# Design review: a minibinder for a Pseudomonas acetyltransferase

Target sequence: MPDRGRPHGRGSGHLIHRPLATAPDPDDASPDHCWLMRRDLTAAIPLAPWPPGVTCVSLTPRHSLQAHSLLTQSHLLEDGQWLHHPDWLDAFEHNPEFDRSRCFVAIDSDRVVGVITCWTSAFIKDLAVYPDYRNRGIGAALLHHLFVHLKRCGEAAVDLKVMENNQVARRLYEKSDLSYVARLAVMRN

Starting binder: MTKKEIYFAILRENVKEQLDYLEKEGFMREAVAELVEKLKEKNFSPDEVFKLVQEAEKLIEKFFEEQ

Structure prediction before any mutation:
Amino acid sequence: MPDRGRPHGRGSGHLIHRPLATAPDPDDASPDHCWLMRRDLTAAIPLAPWPPGVTCVSLTPRHSLQAHSLLTQSHLLEDGQWLHHPDWLDAFEHNPEFDRSRCFVAIDSDRVVGVITCWTSAFIKDLAVYPDYRNRGIGAALLHHLFVHLKRCGEAAVDLKVMENNQVARRLYEKSDLSYVARLAVMRN
Amino acid sequence: MTKKEIYFAILRENVKEQLDYLEKEGFMREAVAELVEKLKEKNFSPDEVFKLVQEAEKLIEKFFEEQ
Repeated sequence: MPDRGRPHGRGSGHLIHRPLATAPDPDDASPDHCWLMRRDLTAAIPLAPWPPGVTCVSLTPRHSLQAHSLLTQSHLLEDGQWLHHPDWLDAFEHNPEFDRSRCFVAIDSDRVVGVITCWTSAFIKDLAVYPDYRNRGIGAALLHHLFVHLKRCGEAAVDLKVMENNQVARRLYEKSDLSYVARLAVMRN
Repeated sequence: MTKKEIYFAILRENVKEQLDYLEKEGFMREAVAELVEKLKEKNFSPDEVFKLVQEAEKLIEKFFEEQ
């Protein structure tokens, strides 16, 4: 599925308007652009500690309602096209782009407090953290857990896309050693 | 609404949608009907919502194992 975007069309999608590894200041961020970011996995990846009481497990149907609820809230679906839970779960279980071994949830006291999903192509699809647990290192821990796993799988790099105006997510990714690769116009359907 | 209230509203709707789906499929009719009845309660505490969710998630897991 292509990136979800604003209803406002931009007819040209060019990869090169700024030097790689450089993004505009927050005040200049465009709502019509996103960035491809990449982390190199060939060097050693230090493990990030989990907050006390938080564990990481695979995303399975057992956790699906809570995981989907976090992703739904995180996306704030403006175009109304986010999948209902049964359709989302079916797509997750049967879509060849999803690899369950690359999808994880963070658990505290039997509650899902974070979720990360990643495609078989080593592309991070979703990352969300429960509001009360934000700024406790769970996002970074989920990312680093996935990086170690992907390195063990033989992946040389991991990619994601982030909206240019999403400064909170961009700060997390920069601190997690992702670098900017390309600026993309948000595509409209 | 606060971010937590939004989360719980979404979570409750997801439970409802999944139970409606399982009911339509005829999966474990008595267990699903019991959870649908519990869902009609209007003043759930967060702990009550999580308990209902956990019960529904067990049914979802079993449904996909049996497909």

All structures and binding outcomes here are predictions from modelled complexes, and none has been measured.

## The edges of the interface

The first candidate carries K3E, V15I and F64Y, and its predicted binding is much stronger than that of the starting binder. On binder helix 1, Lys3 sits near the like-charged target Arg134. Glu3 turns that likely repulsion into a salt bridge while keeping contact with target Gln73 and Pro131. Binder Ile15, like the valine before it, only grazes target Leu65. On helix 3, Tyr64 keeps the phenylalanine's contact with target Leu89 and trades Glu93 for Pro61. The charge reversal is the most plausible contributor, though it is not isolated. This candidate becomes the incumbent.

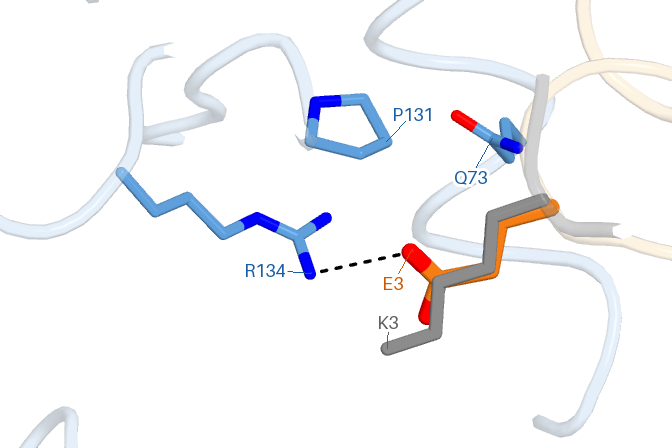
K3E beside target Gln73, Pro131 and Arg134, with the old side chain gray, the new one orange and target residues blue. Each close-up shows one of several predicted models, with close polar atoms joined by dashes; a bond that most other predictions lack is treated as absent in the text.

Following R12K and F50L, the modelled complex is far less stable, with no reliable placement of the binder. Binder Arg12 has no lasting target contact, whereas Phe50 on helix 3 rests against target Gln66 and Arg111. Leucine may be a poor replacement for a flat ring against those long polar side chains. The incumbent stays.

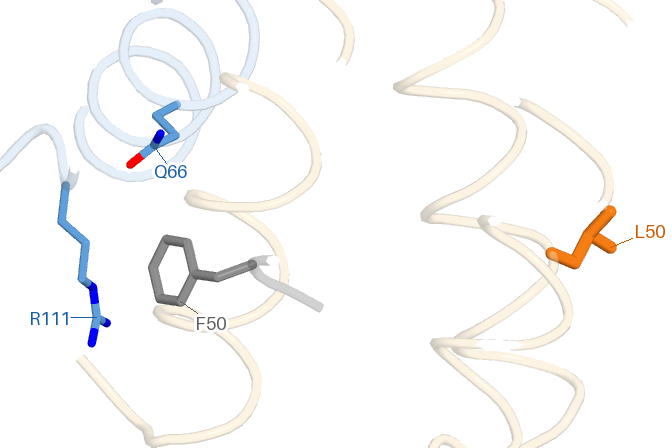
F50L overlaid on the earlier pose, with target Gln66 and Arg111.

## The middle of helix 1 and the face of helix 3

The N14T and Q18G variant is predicted to be better able to bind the target. Binder Thr14 keeps the asparagine's hydrogen bond to target Ser69 and its contact with His85, replaces the hydrogen bond to His68 with packing, and reaches Leu65. Threonine's hydroxyl and methyl seem suited to this mixed surface. Binder Gly18 gives up the glutamine's hydrogen bond to target His85, which therefore appears dispensable. Elsewhere, binder Gln54 gains a hydrogen bond to the backbone of target Asp110. Both substitutions pass into the new incumbent.

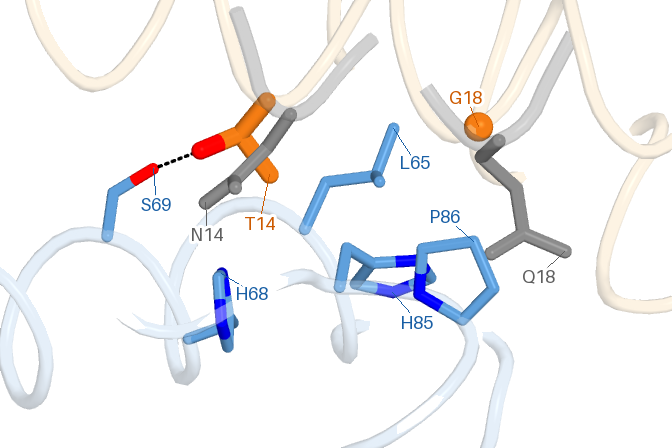
N14T and Q18G, with target Leu65, His68, Ser69, His85 and Pro86.

I15D with Q54T: a much worse binder in prediction, with no dependable pose, and neither is kept. Aspartate puts a charge at binder position 15, on the fringe of target Leu65, and threonine at 54 is probably too short to reach the backbone of target Asp110.

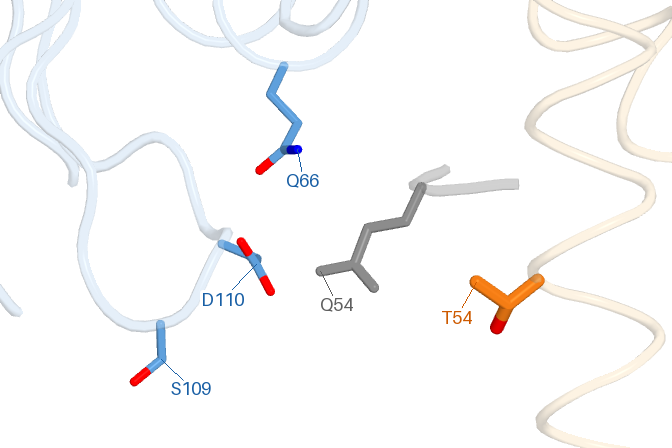
Q54T overlaid on the earlier pose, with target Gln66, Ser109 and Asp110.

The bottom line on Y7M and I60V is far poorer predicted binding, so the incumbent stands. Binder Tyr7 spreads across target Ser69, Leu70, Gln73 and Tyr130, while Ile60 leans on target Leu65. The model cannot settle on a complex, perhaps because methionine lacks the broad ring and valine shortens the hydrophobic reach.

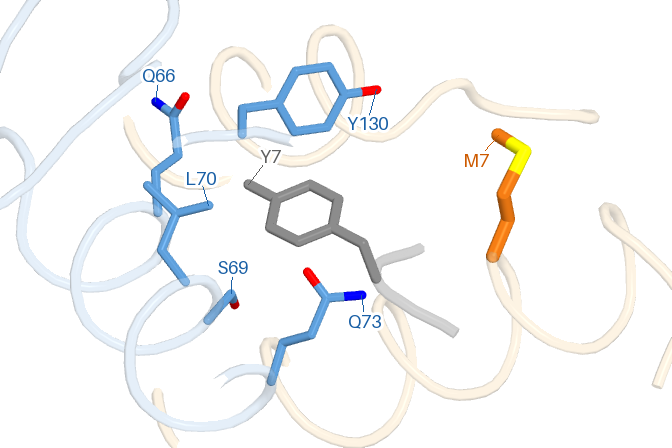
Y7M overlaid on the earlier pose, with target Ser69, Leu70, Gln73 and Tyr130.

Predicted affinity following T14M, E17D and E61A turns out much lower, and the candidate, which has no trustworthy pose, is dropped. Methionine removes the hydroxyl that binder Thr14 offers target Ser69. Aspartate may fall short of binder Glu17's hydrogen bonds to target His84 and the His85 backbone. Alanine strips away most of the side chain that binder Glu61 lays against target Arg62.

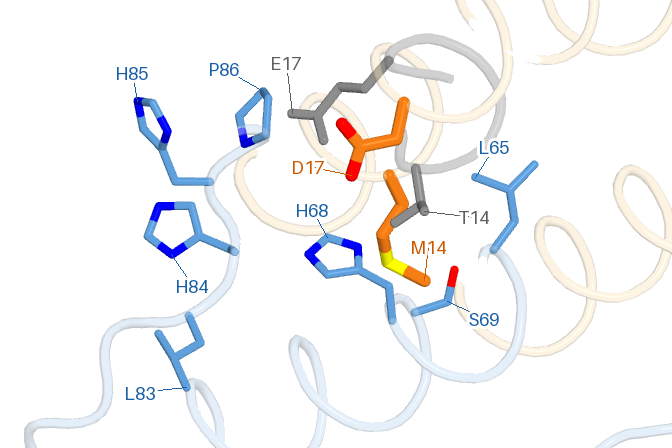
E17D and T14M, with target Leu65, His68, Ser69, His84 and His85.

## The start of helix 1 and the patch around target Leu65

Next comes the K4I, A56F and E61Q variant, whose computed binding is far weaker than the incumbent's. Binder Lys4 can no longer form its salt bridge to target Asp132, a bulky ring replaces Ala56 at the edge of target Leu65, and position 61 loses its charge beside target Arg62. Without a credible pose, the cause stays open. None is retained.

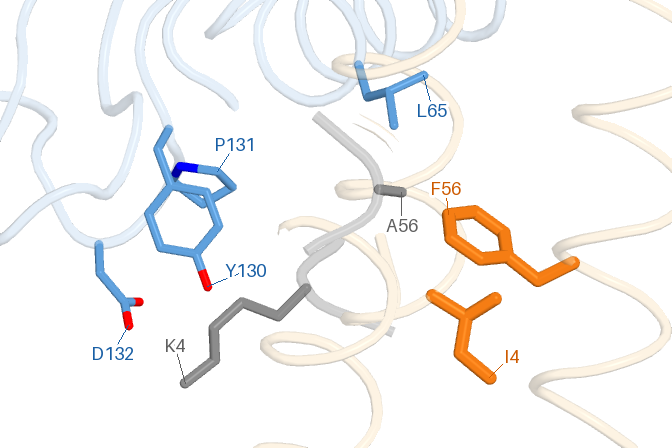
K4I and A56F overlaid on the earlier pose, with target Leu65, Tyr130, Pro131 and Asp132.

With I15T and Q54I, the complex is predicted to be much less stable, and the incumbent remains. No pose is well supported. Isoleucine's side chain cannot make binder Gln54's hydrogen bond to target Asp110, but position 15 again becomes more polar at the same time, so the two effects cannot be separated.

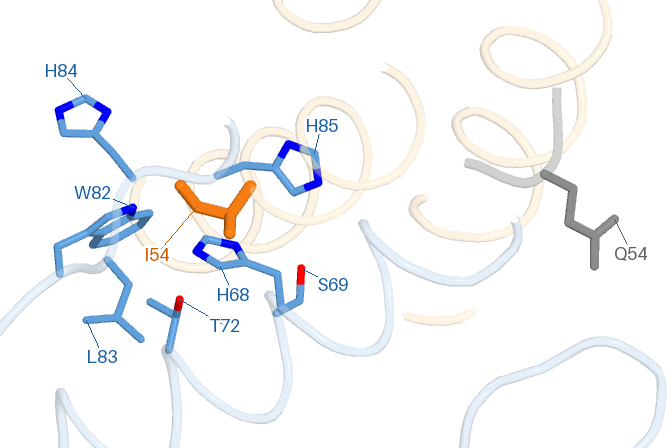
Q54I overlaid on the earlier pose, with target His68, Ser69, Thr72, Trp82 and His85.

E3D and L11N are expected to leave the binder far less able to bind, and are set aside. Aspartate keeps binder Glu3's charge but has less reach toward target Arg134. Asparagine puts a polar amide where binder Leu11 lies against target Gln66 and Ser69. Either could account for the uncertain placement.

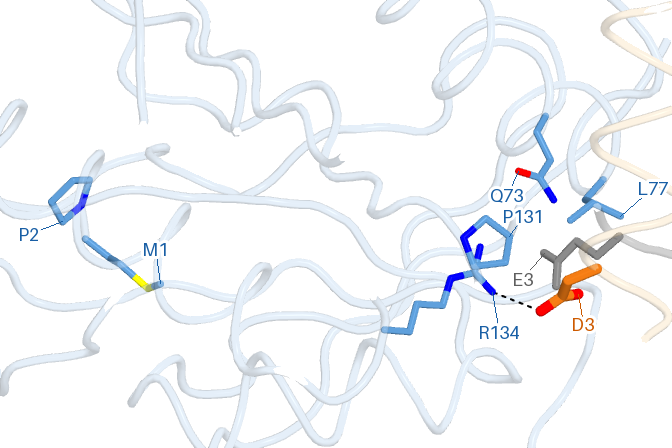
E3D, with target Gln73, Pro131 and Arg134.

Y7N with E57D: a much worse predicted binder, with no convincing pose, so the incumbent holds. Binder position 7 loses its ring. On helix 3, Glu57 lies along target Arg62, His63, Leu65 and Gln66, hydrogen bonding to the Leu65 and Gln66 backbone and to the Gln66 side chain. Aspartate is likely too short for that arrangement.

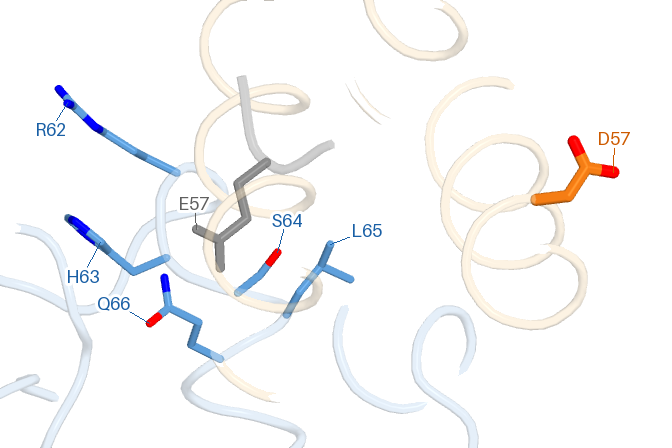
E57D overlaid on the earlier pose, with target Arg62, His63, Leu65 and Gln66.

For Y7D and Y21I, the bottom line is far poorer computed binding, and both are discarded. The binder finds no firm position. Its Tyr21 only brushes target Pro86, so suspicion falls mainly on position 7, where a small charged group replaces the ring beside target Leu70 and Tyr130.

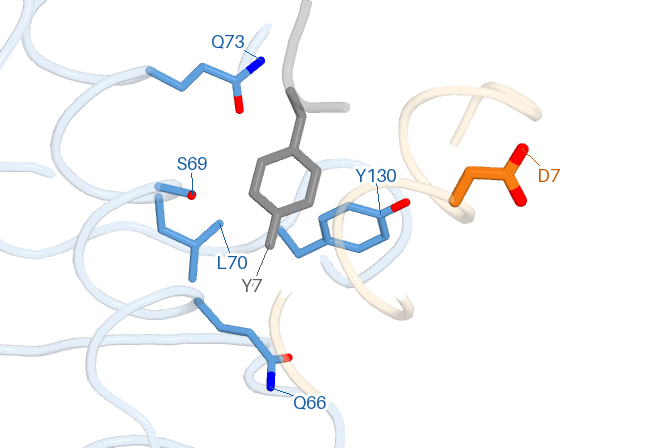
Y7D overlaid on the earlier pose, with target Ser69, Leu70, Gln73 and Tyr130.

Modelled affinity after I6G and A56R comes out much lower, leaving the incumbent in place. Binder Gly6 loses the isoleucine's faint touch on target Leu76, Arg56 meets target Leu65 more fully than alanine does, and binder Thr14 loses contact with target His68. These small shifts hardly explain the drop. Glycine may loosen helix 1, or arginine's charge may sit poorly by a leucine.

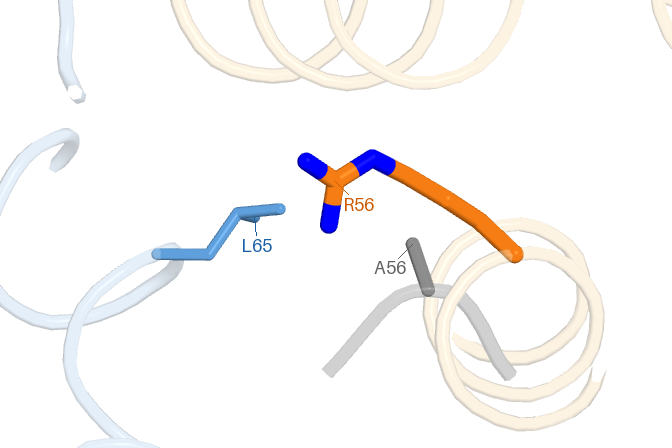
A56R, with target Leu65.

The F8R, E57Q and Y64F variant binds far more weakly than the incumbent in prediction, has no reliable pose, and is not kept. Arginine brings a charge to binder position 8, which skims target Tyr130. Glutamine preserves binder Glu57's length but not its charge, probably weakening its hold on the target backbone. Binder Phe64 is a less likely cause, since the starting design docks with it.

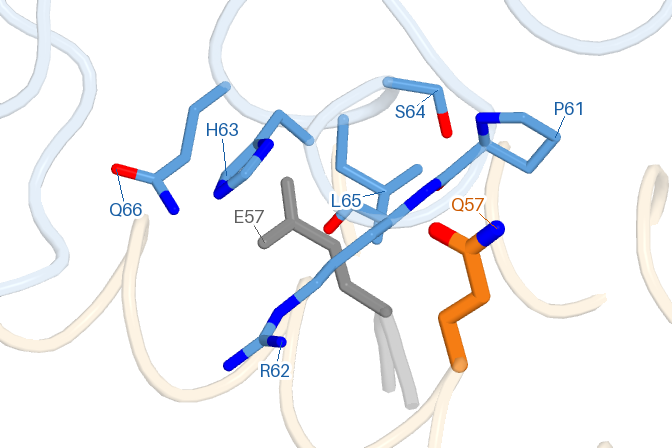
E57Q overlaid on the earlier pose, with target Arg62, His63, Leu65 and Gln66.

Following K4V and K42P, the modelled complex is more stable. Binder Val4 gives up the lysine's salt bridge to target Asp132 and only lightly meets Tyr130, Pro131 and Asp132. Binder position 42 lies in a loop, without steady target contact before or after, and helix 1 sheds contacts with target Trp82. The contacts do not explain the gain, although proline may stiffen the loop. The salt bridge appears expendable, so its loss alone is unlikely to explain the earlier K4I candidate. This pair goes forward in the new incumbent.

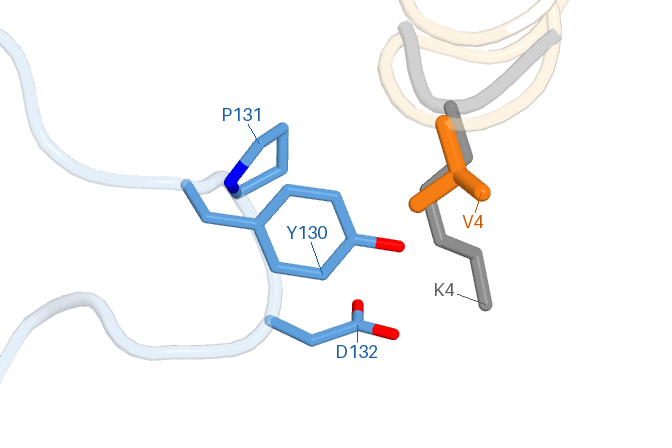
K4V, with target Tyr130, Pro131 and Asp132.

## Helix 3 along target Pro61 to Gln66

The F50H and E57M variant is predicted to be much less able to bind. Binder His50 stays against target Arg111 and hydrogen bonds to Gln66. Binder Met57, however, retains only contact with target Leu65 and loses all the glutamate's hydrogen bonds, while Thr14 loses its bond to target Ser69. The new bond seemingly cannot compensate, and the incumbent stays.

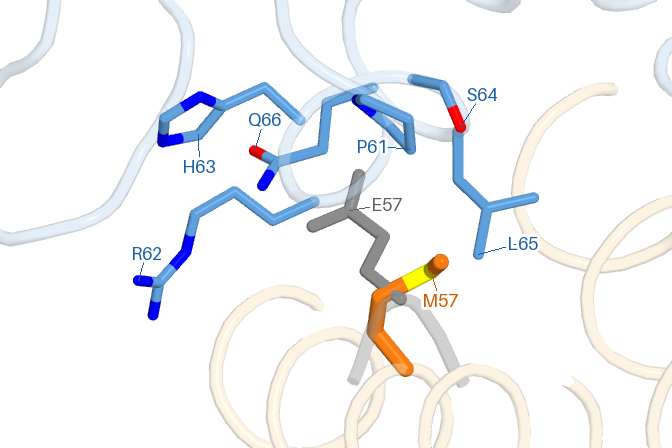
E57M, with target Arg62, His63, Leu65 and Gln66.

I10D with E57Q: a far worse binder by computation, without a settled pose, and neither is adopted. Binder Ile10 covers target Ser69, Thr72, Gln73 and Leu76, where a partly buried aspartate would probably be costly. Every replacement of binder Glu57 accompanies a large predicted loss, though always alongside another substitution.

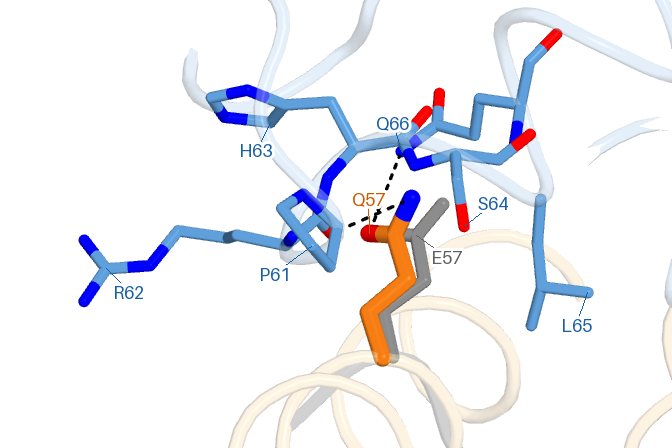
E57Q, with target Arg62, His63, Leu65 and Gln66.

The bottom line on F50N, I60T and E61M is much poorer predicted binding, and the incumbent is unchanged. Binder Asn50 hydrogen bonds to target Arg111 but loses the ring's packing there and on Gln66. Binder Thr60 only skirts target Leu65 and its neighbours, while Met61 keeps contact with target Arg62 and adds Pro61. Lost packing at binder positions 50 and 60 plausibly outweighs the additions.

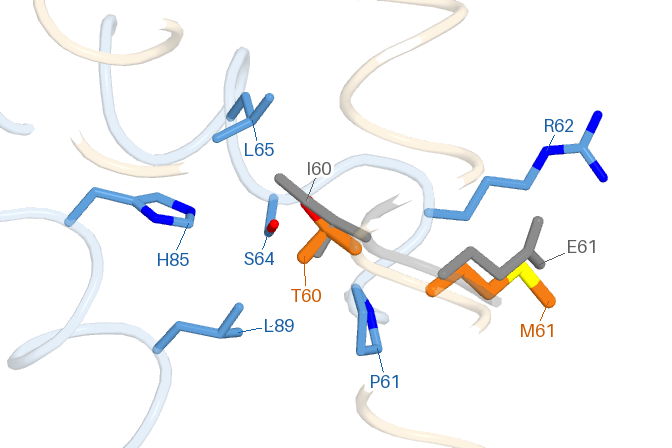
I60T and E61M, with target Pro61, Arg62, Leu65, His85 and Leu89.

## The resulting design

The best design carries K3E, K4V, N14T, V15I, Q18G, K42P and F64Y. Its modelled interface is confident, and its predicted binding is far stronger than the starting binder's.

Final binder: MTEVEIYFAILRETIKEGLDYLEKEGFMREAVAELVEKLKEPNFSPDEVFKLVQEAEKLIEKFYEEQ

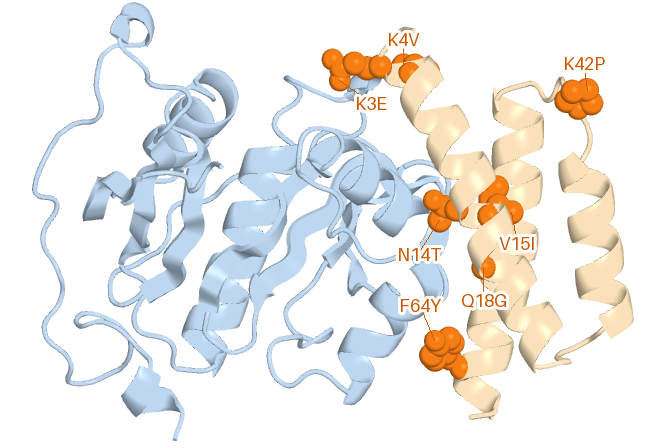
The whole final complex, with the target pale blue, the binder pale orange and side chains that differ from the start as orange spheres.

## What this target wants

Because substitutions always come in groups, preferences at single positions are inferences. On binder helix 1, the predictions favor glutamate at 3 facing target Arg134, tyrosine at 7 against target Leu70 and Tyr130, and aliphatic side chains at 10 and 11 around target Ser69. They also favor a small hydrogen-bonding residue at 14, best seen with threonine, and glutamate at 17 for target His84 and His85.

On binder helix 3, they favor phenylalanine at 50 against target Gln66 and Arg111, glutamine at 54 for the target Asp110 backbone, and especially glutamate at 57 for the backbone of target Leu65 and Gln66. Isoleucine at 60, glutamate at 61 and an aromatic ring at 64 complete that face.

The predictions argue against shortening the binder's glutamates, making its hydrophobic contacts polar, enlarging its Ala56, or trading ring packing for a hydrogen bond. The polar contacts originally made by binder positions 4 and 18 appear optional.